Designing an antibody against a defective in cullin neddylation protein

The target was a defective in cullin neddylation protein from Neocallimastigaceae, possibly a single domain of it. Its site was mostly helical, with hydrophobic patches bordered by acidic side chains. The binder was an antibody Fv, numbered here sequentially along each chain. All structures and binding outcomes below were computed, and none was measured.

Target sequence: MDFFRSMKNKIPSLREELNDSEIFKKIYRFAFLFGRQETQRSLELDIAIGLWQLLLPNKFKHLELWCDYLQNEYKRAISRDTWNLLLEFVNTVDEKMTNYDADGAWPVLIDNFVEYAKPIINNEN

Starting heavy and light chains: VH: EVQLQQSGPELVKPGASVKMSCKASGYNFTDYRMHWVKQKPGQGLEWIGYIYARPGTTKYNEKFKGKATLTSDKSSSTAYMELSSLASEDSAVYYCARLGRSPSLDYWGQGTLVTVSA VL: NIMMTQSPSSLAVSAGEKVTMSCKSSQSGPLGLIILLFVAWYQQKPGQSPKLLIYWASTRASGVPDRFTGSGSGTDFTLTISSVQAEDLAVYYCHQSLLSSTFGGGTKLEIK

Folding the sequences together gives this model.
Amino acid sequence: MDFFRSMKNKIPSLREELNDSEIFKKIYRFAFLFGRQETQRSLELDIAIGLWQLLLPNKFKHLELWCDYLQNEYKRAISRDTWNLLLEFVNTVDEKMTNYDADGAWPVLIDNFVEYAKPIINNEN
Amino acid sequence: EVQLQQSGPELVKPGASVKMSCKASGYNFTDYRMHWVKQKPGQGLEWIGYIYARPGTTKYNEKFKGKATLTSDKSSSTAYMELSSLASEDSAVYYCARLGRSPSLDYWGQGTLVTVSA
Amino acid sequence: NIMMTQSPSSLAVSAGEKVTMSCKSSQSGPLGLIILLFVAWYQQKPGQSPKLLIYWASTRASGVPDRFTGSGSGTDFTLTISSVQAEDLAVYYCHQSLLSSTFGGGTKLEIK
């Protein structure tokens, strides 16, 4: 309760600090630990989606498509590596995903999302 | 400014179908999910489902599977809902509403009244 | 399968009085806390479409008067009107849309 209320009350100053990628990265990575059950290494999908919708509005153009894909196609818990590398994806891959390297060190889930998403976003009006 | 304009009232017979529309303007229609909500006279709001036009995906409240069908036309920025096998319990006002990024239903249509009578 | 339960179903107060209505989520644990942050409230005046009043549990939508306050408390979400006015006659709905969409049953406010 107090953690989420404290985050909301700090959003104006955090928005300036959220332009600092290193500060935001620390906050983002901490959220995985908060949401994860103590006995599990992965983050339940519904919790991951909720945290992404809290943290990535206005940072990830395709946030809603990502969440839609996970709910309909993937339907499984989120690994720490996938959680961390999604932020890297958001920060380094352009909005049309033209610079995405399928042979790079991306999790299979992100590879599959890009394959799913590219025809949808690049063929839109 | 964002506007959602719904089609006019419908008077239909039991057993028939009806298809209503929700035309969106003032924003990129494919970027937001469109929700549909039922309200019987004097009663509360009941979620039917949504359509997400960009990928073409839908999600339904289990209660409305087989009753409601959600479609959209990207070129006209219009969402549609078809109700089948109409019965008296389907008489209601039906709203479309956009799911904003907060997320919340930030813009609502004016509603479409459906009256099912013999 | 997140259910939202509102209370009371109706209430009547005199103008100028303070009212509080509540909404409870069926979800507990970390997901329950996240749902608390995304709760929205809608006002539906007679004969009108619902209108977004509060989002993110406590943030007022544009043009909403300061007398409307949303807050979370444990698993309960509350909407408070600090000094009720005649134009506040409406039904108030809580709502979550994190995974799917769920409305509470509504609280009808009458001014007496």

At the start, heavy CDR-H2 lay against target E64, L65, D68, I120 and E124, while light CDR-L1 covered target F4 and the helical stretch from D46 to L54. Each round was compared with the parent sequence, meaning the best design up to that point.

Round 1. The light S58→Q variant, altered in CDR-L2, was predicted to bind far less tightly than the parent sequence. The serine had made no steady target contact, and with glutamine the complex could not be modelled with confidence. The contacts did not explain so large a loss.

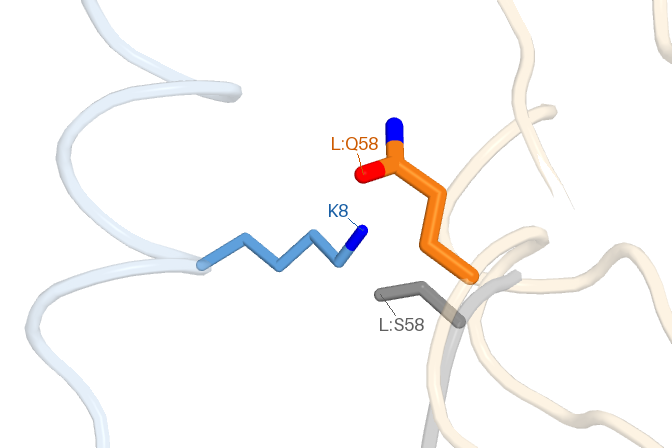
Light S58→Q near target K8, with the old side chain in gray, the new one in orange and the target in blue. The close-ups each come from a single predicted structure, whose polar contacts are dashed; only those that persist from model to model count as bonds in the text.

Round 2. The predicted affinity of heavy R33→K, in CDR-H1, came out far behind. The arginine had only grazed target E64, C67, D68 and Q71, yet the lysine variant had no reliable binding geometry. Positive charge alone was evidently insufficient, perhaps because lysine lacks the reach and hydrogen-bonding range of arginine.

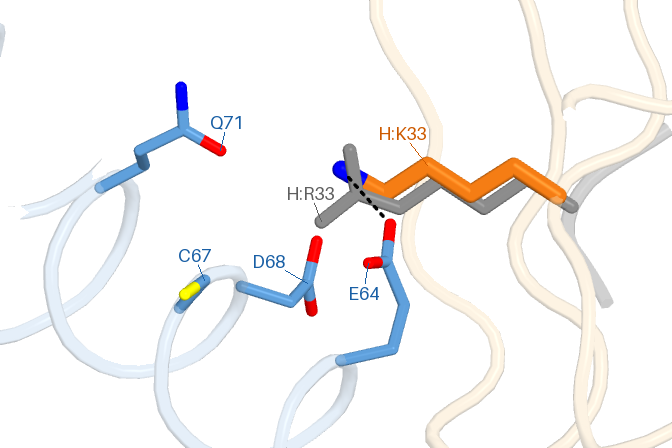
Heavy R33→K with target E64, C67, D68 and Q71.

Round 3. After heavy P103→Q, in CDR-H3, the predicted affinity was higher. The proline had no consistent partner, whereas glutamine packed against target Q53 and hydrogen-bonded to E64. Its long, neutral amide probably suited this polar spot. Elsewhere, light L31 gained packing on target I47, and heavy R54 lost its salt bridge to target E124. This variant became the parent sequence.

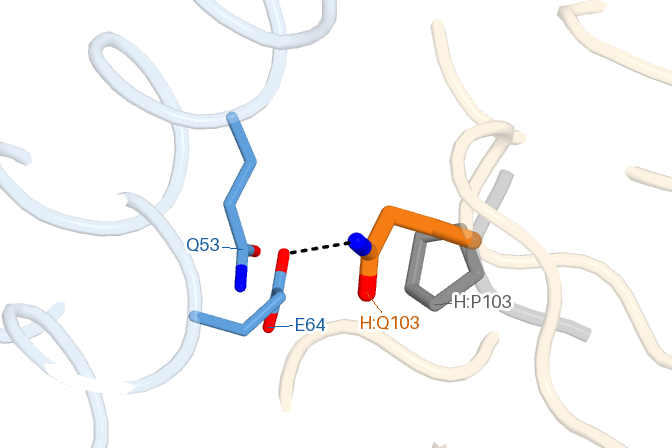
Heavy P103→Q with target Q53 and E64.

Round 4. The light L31→K variant, in CDR-L1, was expected to bind more tightly than the parent. The leucine had rested on target I47; lysine instead lay against D46 and formed a salt bridge with it. Pairing this exposed acid likely outweighed the lost hydrophobic contact, although the bridge from heavy R54 to target E124 also returned. The substitution was carried forward.

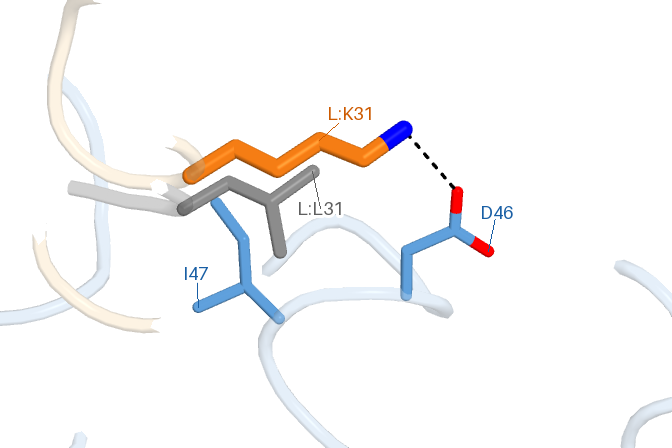
Light L31→K with target D46 and I47.

Round 5. Light T59→D, in CDR-L2, fell behind the parent in computed affinity. Aspartate formed a salt bridge with target K8 where threonine had no stable contact, but light F38 lost its packing on target Q53. The new ion pair may not have repaid that loss and the cost of stripping water from the charges.

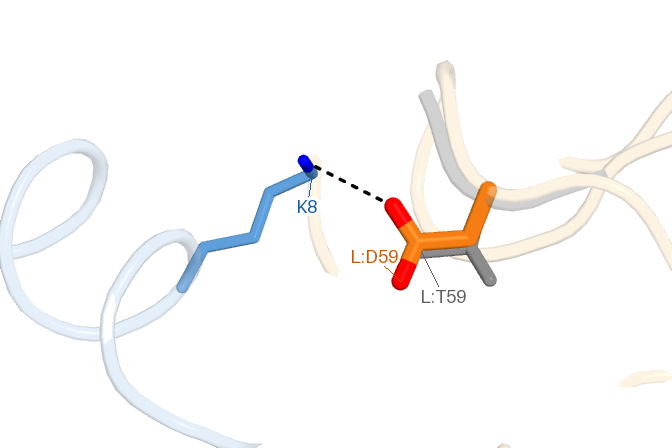
Light T59→D with target K8.

Round 6. After light L33→F, in CDR-L1, the predicted affinity was about the same. The leucine had brushed target M1, and the larger ring packed on M1 and F4. An aromatic group fitted these nonpolar neighbors, but the added contact brought no clear benefit, and the parent was retained.

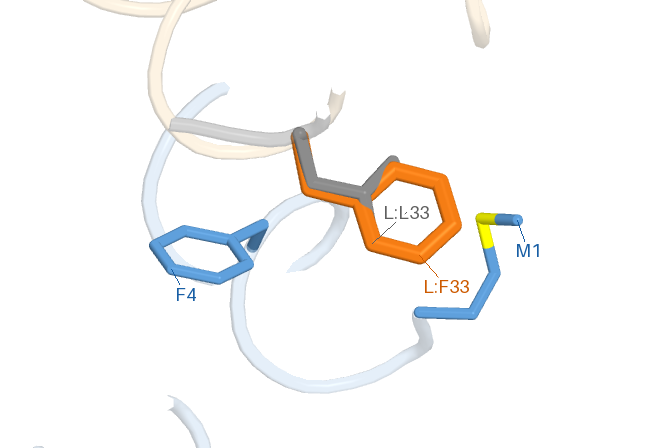
Light L33→F with target M1 and F4.

Round 7. The light L98→Y variant, in CDR-L3, was predicted to bind about as well as the parent. Leucine had scarcely reached target D46 and G50; tyrosine packed on both and hydrogen-bonded to the backbone of D46 and I47. However, light K31 lost packing on target D46, and light I34 on target L51, so gains and losses may have cancelled.

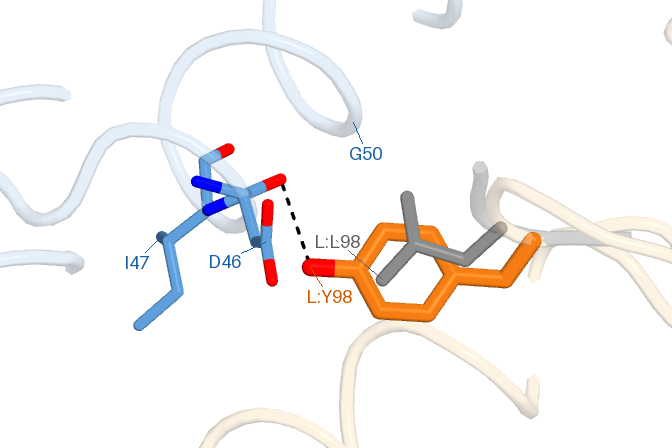
Light L98→Y with target D46, I47 and G50.

Round 8. The modelled affinity of light P30→V, in CDR-L1, came out roughly even. Proline had packed on target Q37, while valine sat against G35 and I47. One small nonpolar side chain apparently served as well as the other, and the proline stayed.

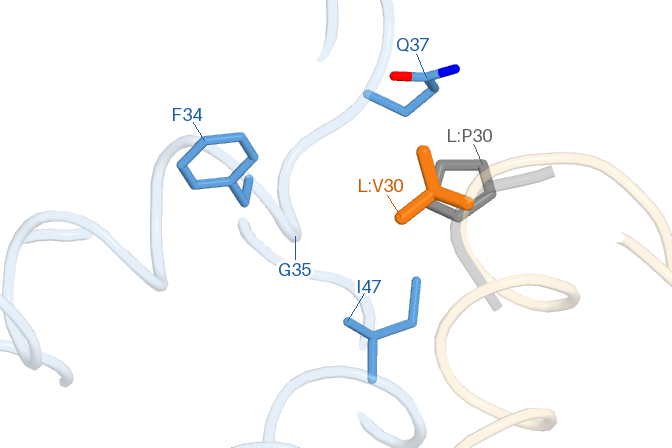
Light P30→V with target F34, G35, Q37 and I47.

Round 9. After light P30→V and light L36→M together, the predicted affinity was essentially unchanged. Valine again traded target Q37 for G35 and I47. Also in CDR-L1, methionine just reached target K8, where leucine had no steady contact. That slight touch seemed to add little, and neither substitution was kept.

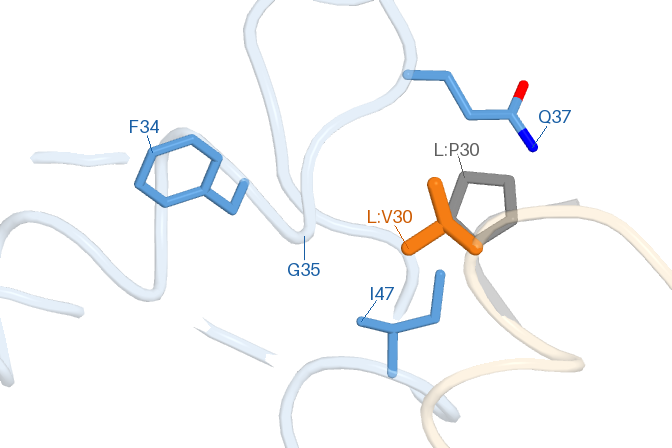
Light P30→V with target F34, G35, Q37 and I47.

Round 10. The light S100→G variant, in CDR-L3, was expected to bind about as tightly as the parent. Neither serine nor glycine steadily engaged the target. Light I34 lost packing on target L51, and light L99 on target I49, without an evident penalty. The parent stood.

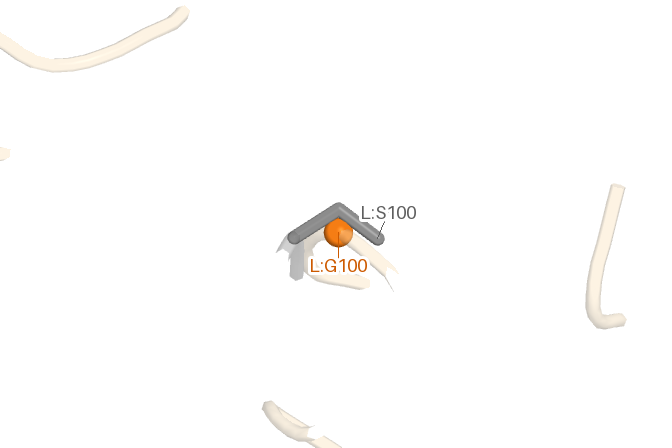
Light S100→G, with no target residue close enough to be drawn.

Round 11. The predicted affinity of light L99→D, in CDR-L3, came out behind. Leucine had packed on target D46, I49 and Q71, and aspartate held none of them. Light I34 also lost packing on target L51, and light F38 on target Q53. The substitution removed a hydrophobic surface and put negative charge near target D46, either of which could have hurt.

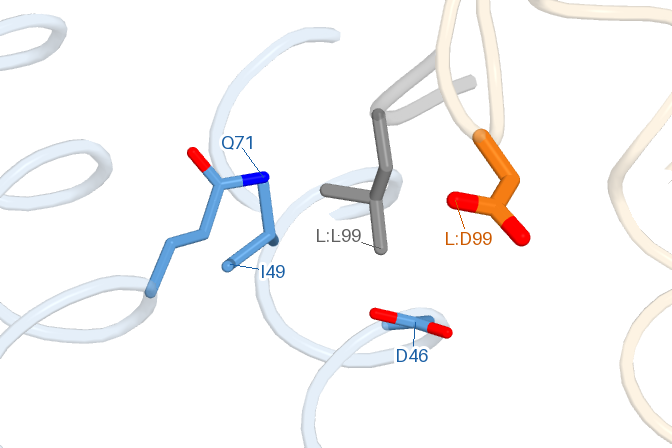
Light L99→D with target D46, I49 and Q71.

Round 12. After light L33→F and light F38→L, both in CDR-L1, the computed affinity was higher. Light F33 packed on target F4 and F34, where leucine had only skimmed M1. Light L38 packed on target L54, replacing the old ring's contacts with G50 and Q53. Light P30 gained target G35 and I47, while light K31 lost packing on target D46. The smaller L38 may have let the loop settle and F33 reach its aromatic partners. Since L33→F alone had been neutral and F38→L was not tested alone, the gain could have come from F38→L or from the pairing. Both entered the parent sequence.

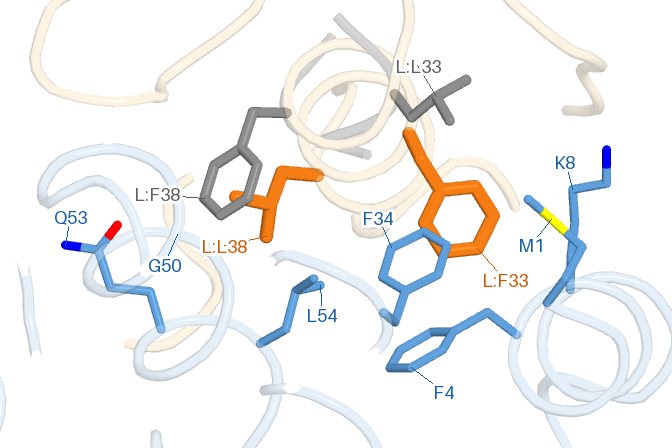
Light L33→F and F38→L with target M1, F4, K8, F34, G50, Q53 and L54.

Round 13. The variant with light P30→V and light L98→Y was predicted to bind about as well as the new parent. Valine kept the proline's contacts with target G35 and I47 and added F4. Tyrosine turned a glancing approach to target D46 and G50 into packing, with a hydrogen bond to the D46 backbone. Light K31 gained target E44 and I47, and heavy R54 bonded to the target I120 backbone. Light L99, however, lost target I49 and Q71, possibly offsetting these gains. The pair was not adopted.

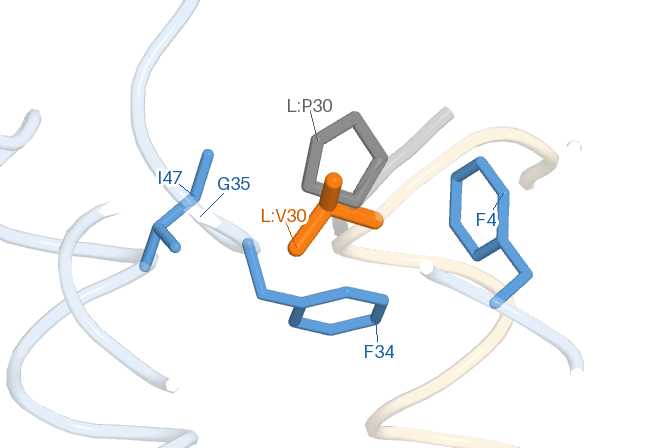
Light P30→V with target F4, F34, G35 and I47.

Round 14. Light L98→Y alone also came out even in predicted affinity. Tyrosine again packed on target D46 and G50 and bonded to the D46 backbone. Light K31 gained target I47, but light L99 lost target Q71. The bulky ring seemed to rearrange its neighbors' contacts without improving the overall fit.

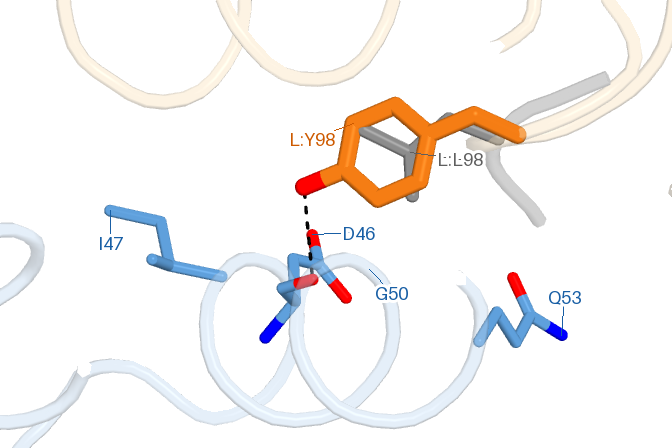
Light L98→Y with target D46, I47, G50 and Q53.

Round 15. After heavy P55→A and light L36→M, the modelled affinity was about the same. In CDR-H2, alanine only brushed target L65, D68 and Y116, where proline had packed on L65. Methionine rested on target K8, as leucine did in this parent. Heavy R54 gained target L65, perhaps compensating for the proline. Heavy R33 exchanged its packing and backbone bond at target E64 for a hydrogen bond to Q71, and light P30 lost target I47. The parent was kept.

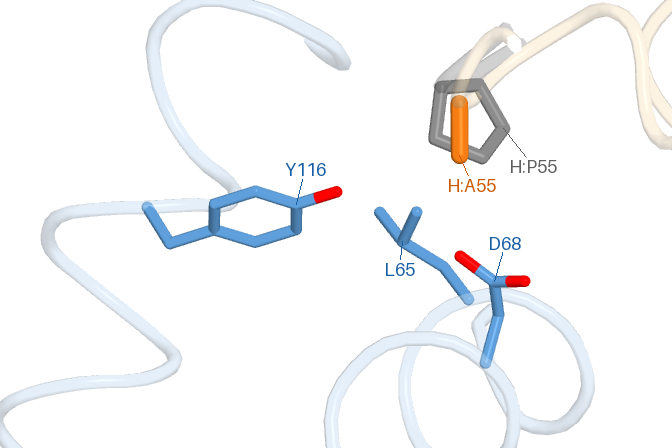
Heavy P55→A with target L65, D68 and Y116.

Round 16. The variant with heavy R101→K and light L98→Y was expected to match the parent in binding. In CDR-H3, arginine had grazed target P57, N58 and K61, and lysine was similarly peripheral. Tyrosine packed on target D46 and G50 and bonded to the backbone of D46 and I47. Light K31 gained target E44 and I47, while light L99 lost target Q71 and heavy R33 lost its packing and backbone bond at target E64. Once more the exchanges appeared to balance, and neither substitution was kept.

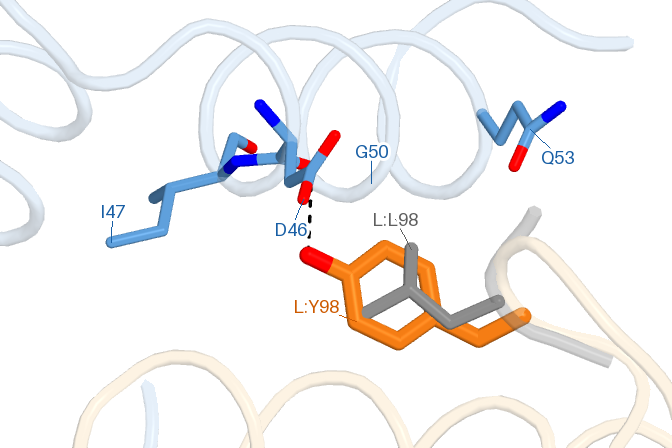
Light L98→Y with target D46, I47, G50 and Q53.

The best design was that of round 12, carrying heavy P103→Q and light L31→K, L33→F and F38→L. It was predicted to bind far more tightly than the starting antibody, with a confidently modelled interface.

Final heavy and light chains: VH: EVQLQQSGPELVKPGASVKMSCKASGYNFTDYRMHWVKQKPGQGLEWIGYIYARPGTTKYNEKFKGKATLTSDKSSSTAYMELSSLASEDSAVYYCARLGRSQSLDYWGQGTLVTVSA VL: NIMMTQSPSSLAVSAGEKVTMSCKSSQSGPKGFIILLLVAWYQQKPGQSPKLLIYWASTRASGVPDRFTGSGSGTDFTLTISSVQAEDLAVYYCHQSLLSSTFGGGTKLEIK

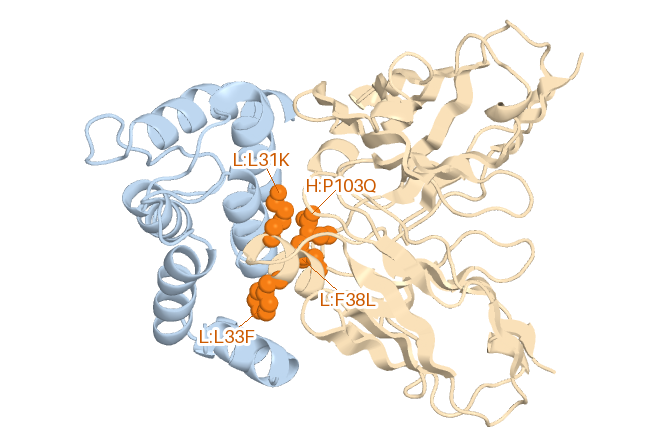
The whole final complex, with the target in pale blue, the binder in pale orange and the changed side chains as orange spheres.

The predictions favored nonpolar side chains over the target's hydrophobic surface: light F33 on target F4 and F34, light I34 on I47, G50, L51 and L54, light L37 and L38 on L54, and light L99 on I49. Around these they favored matched polar groups, with light K31 at target D46, heavy R33 at E64, and the amide of heavy Q103 between Q53 and E64. Heavy Y52, R54 and T57 held the region around target L65, D68 and E124 in both the starting and final models, though they were never substituted.

The predictions disfavored glutamine at light 58 and lysine at heavy 33 most strongly, followed by aspartate at light 59 or 99. Tyrosine at light 98 and valine at light 30 were tolerated but brought no predicted gain, so a new contact was best judged together with what its neighbors lost.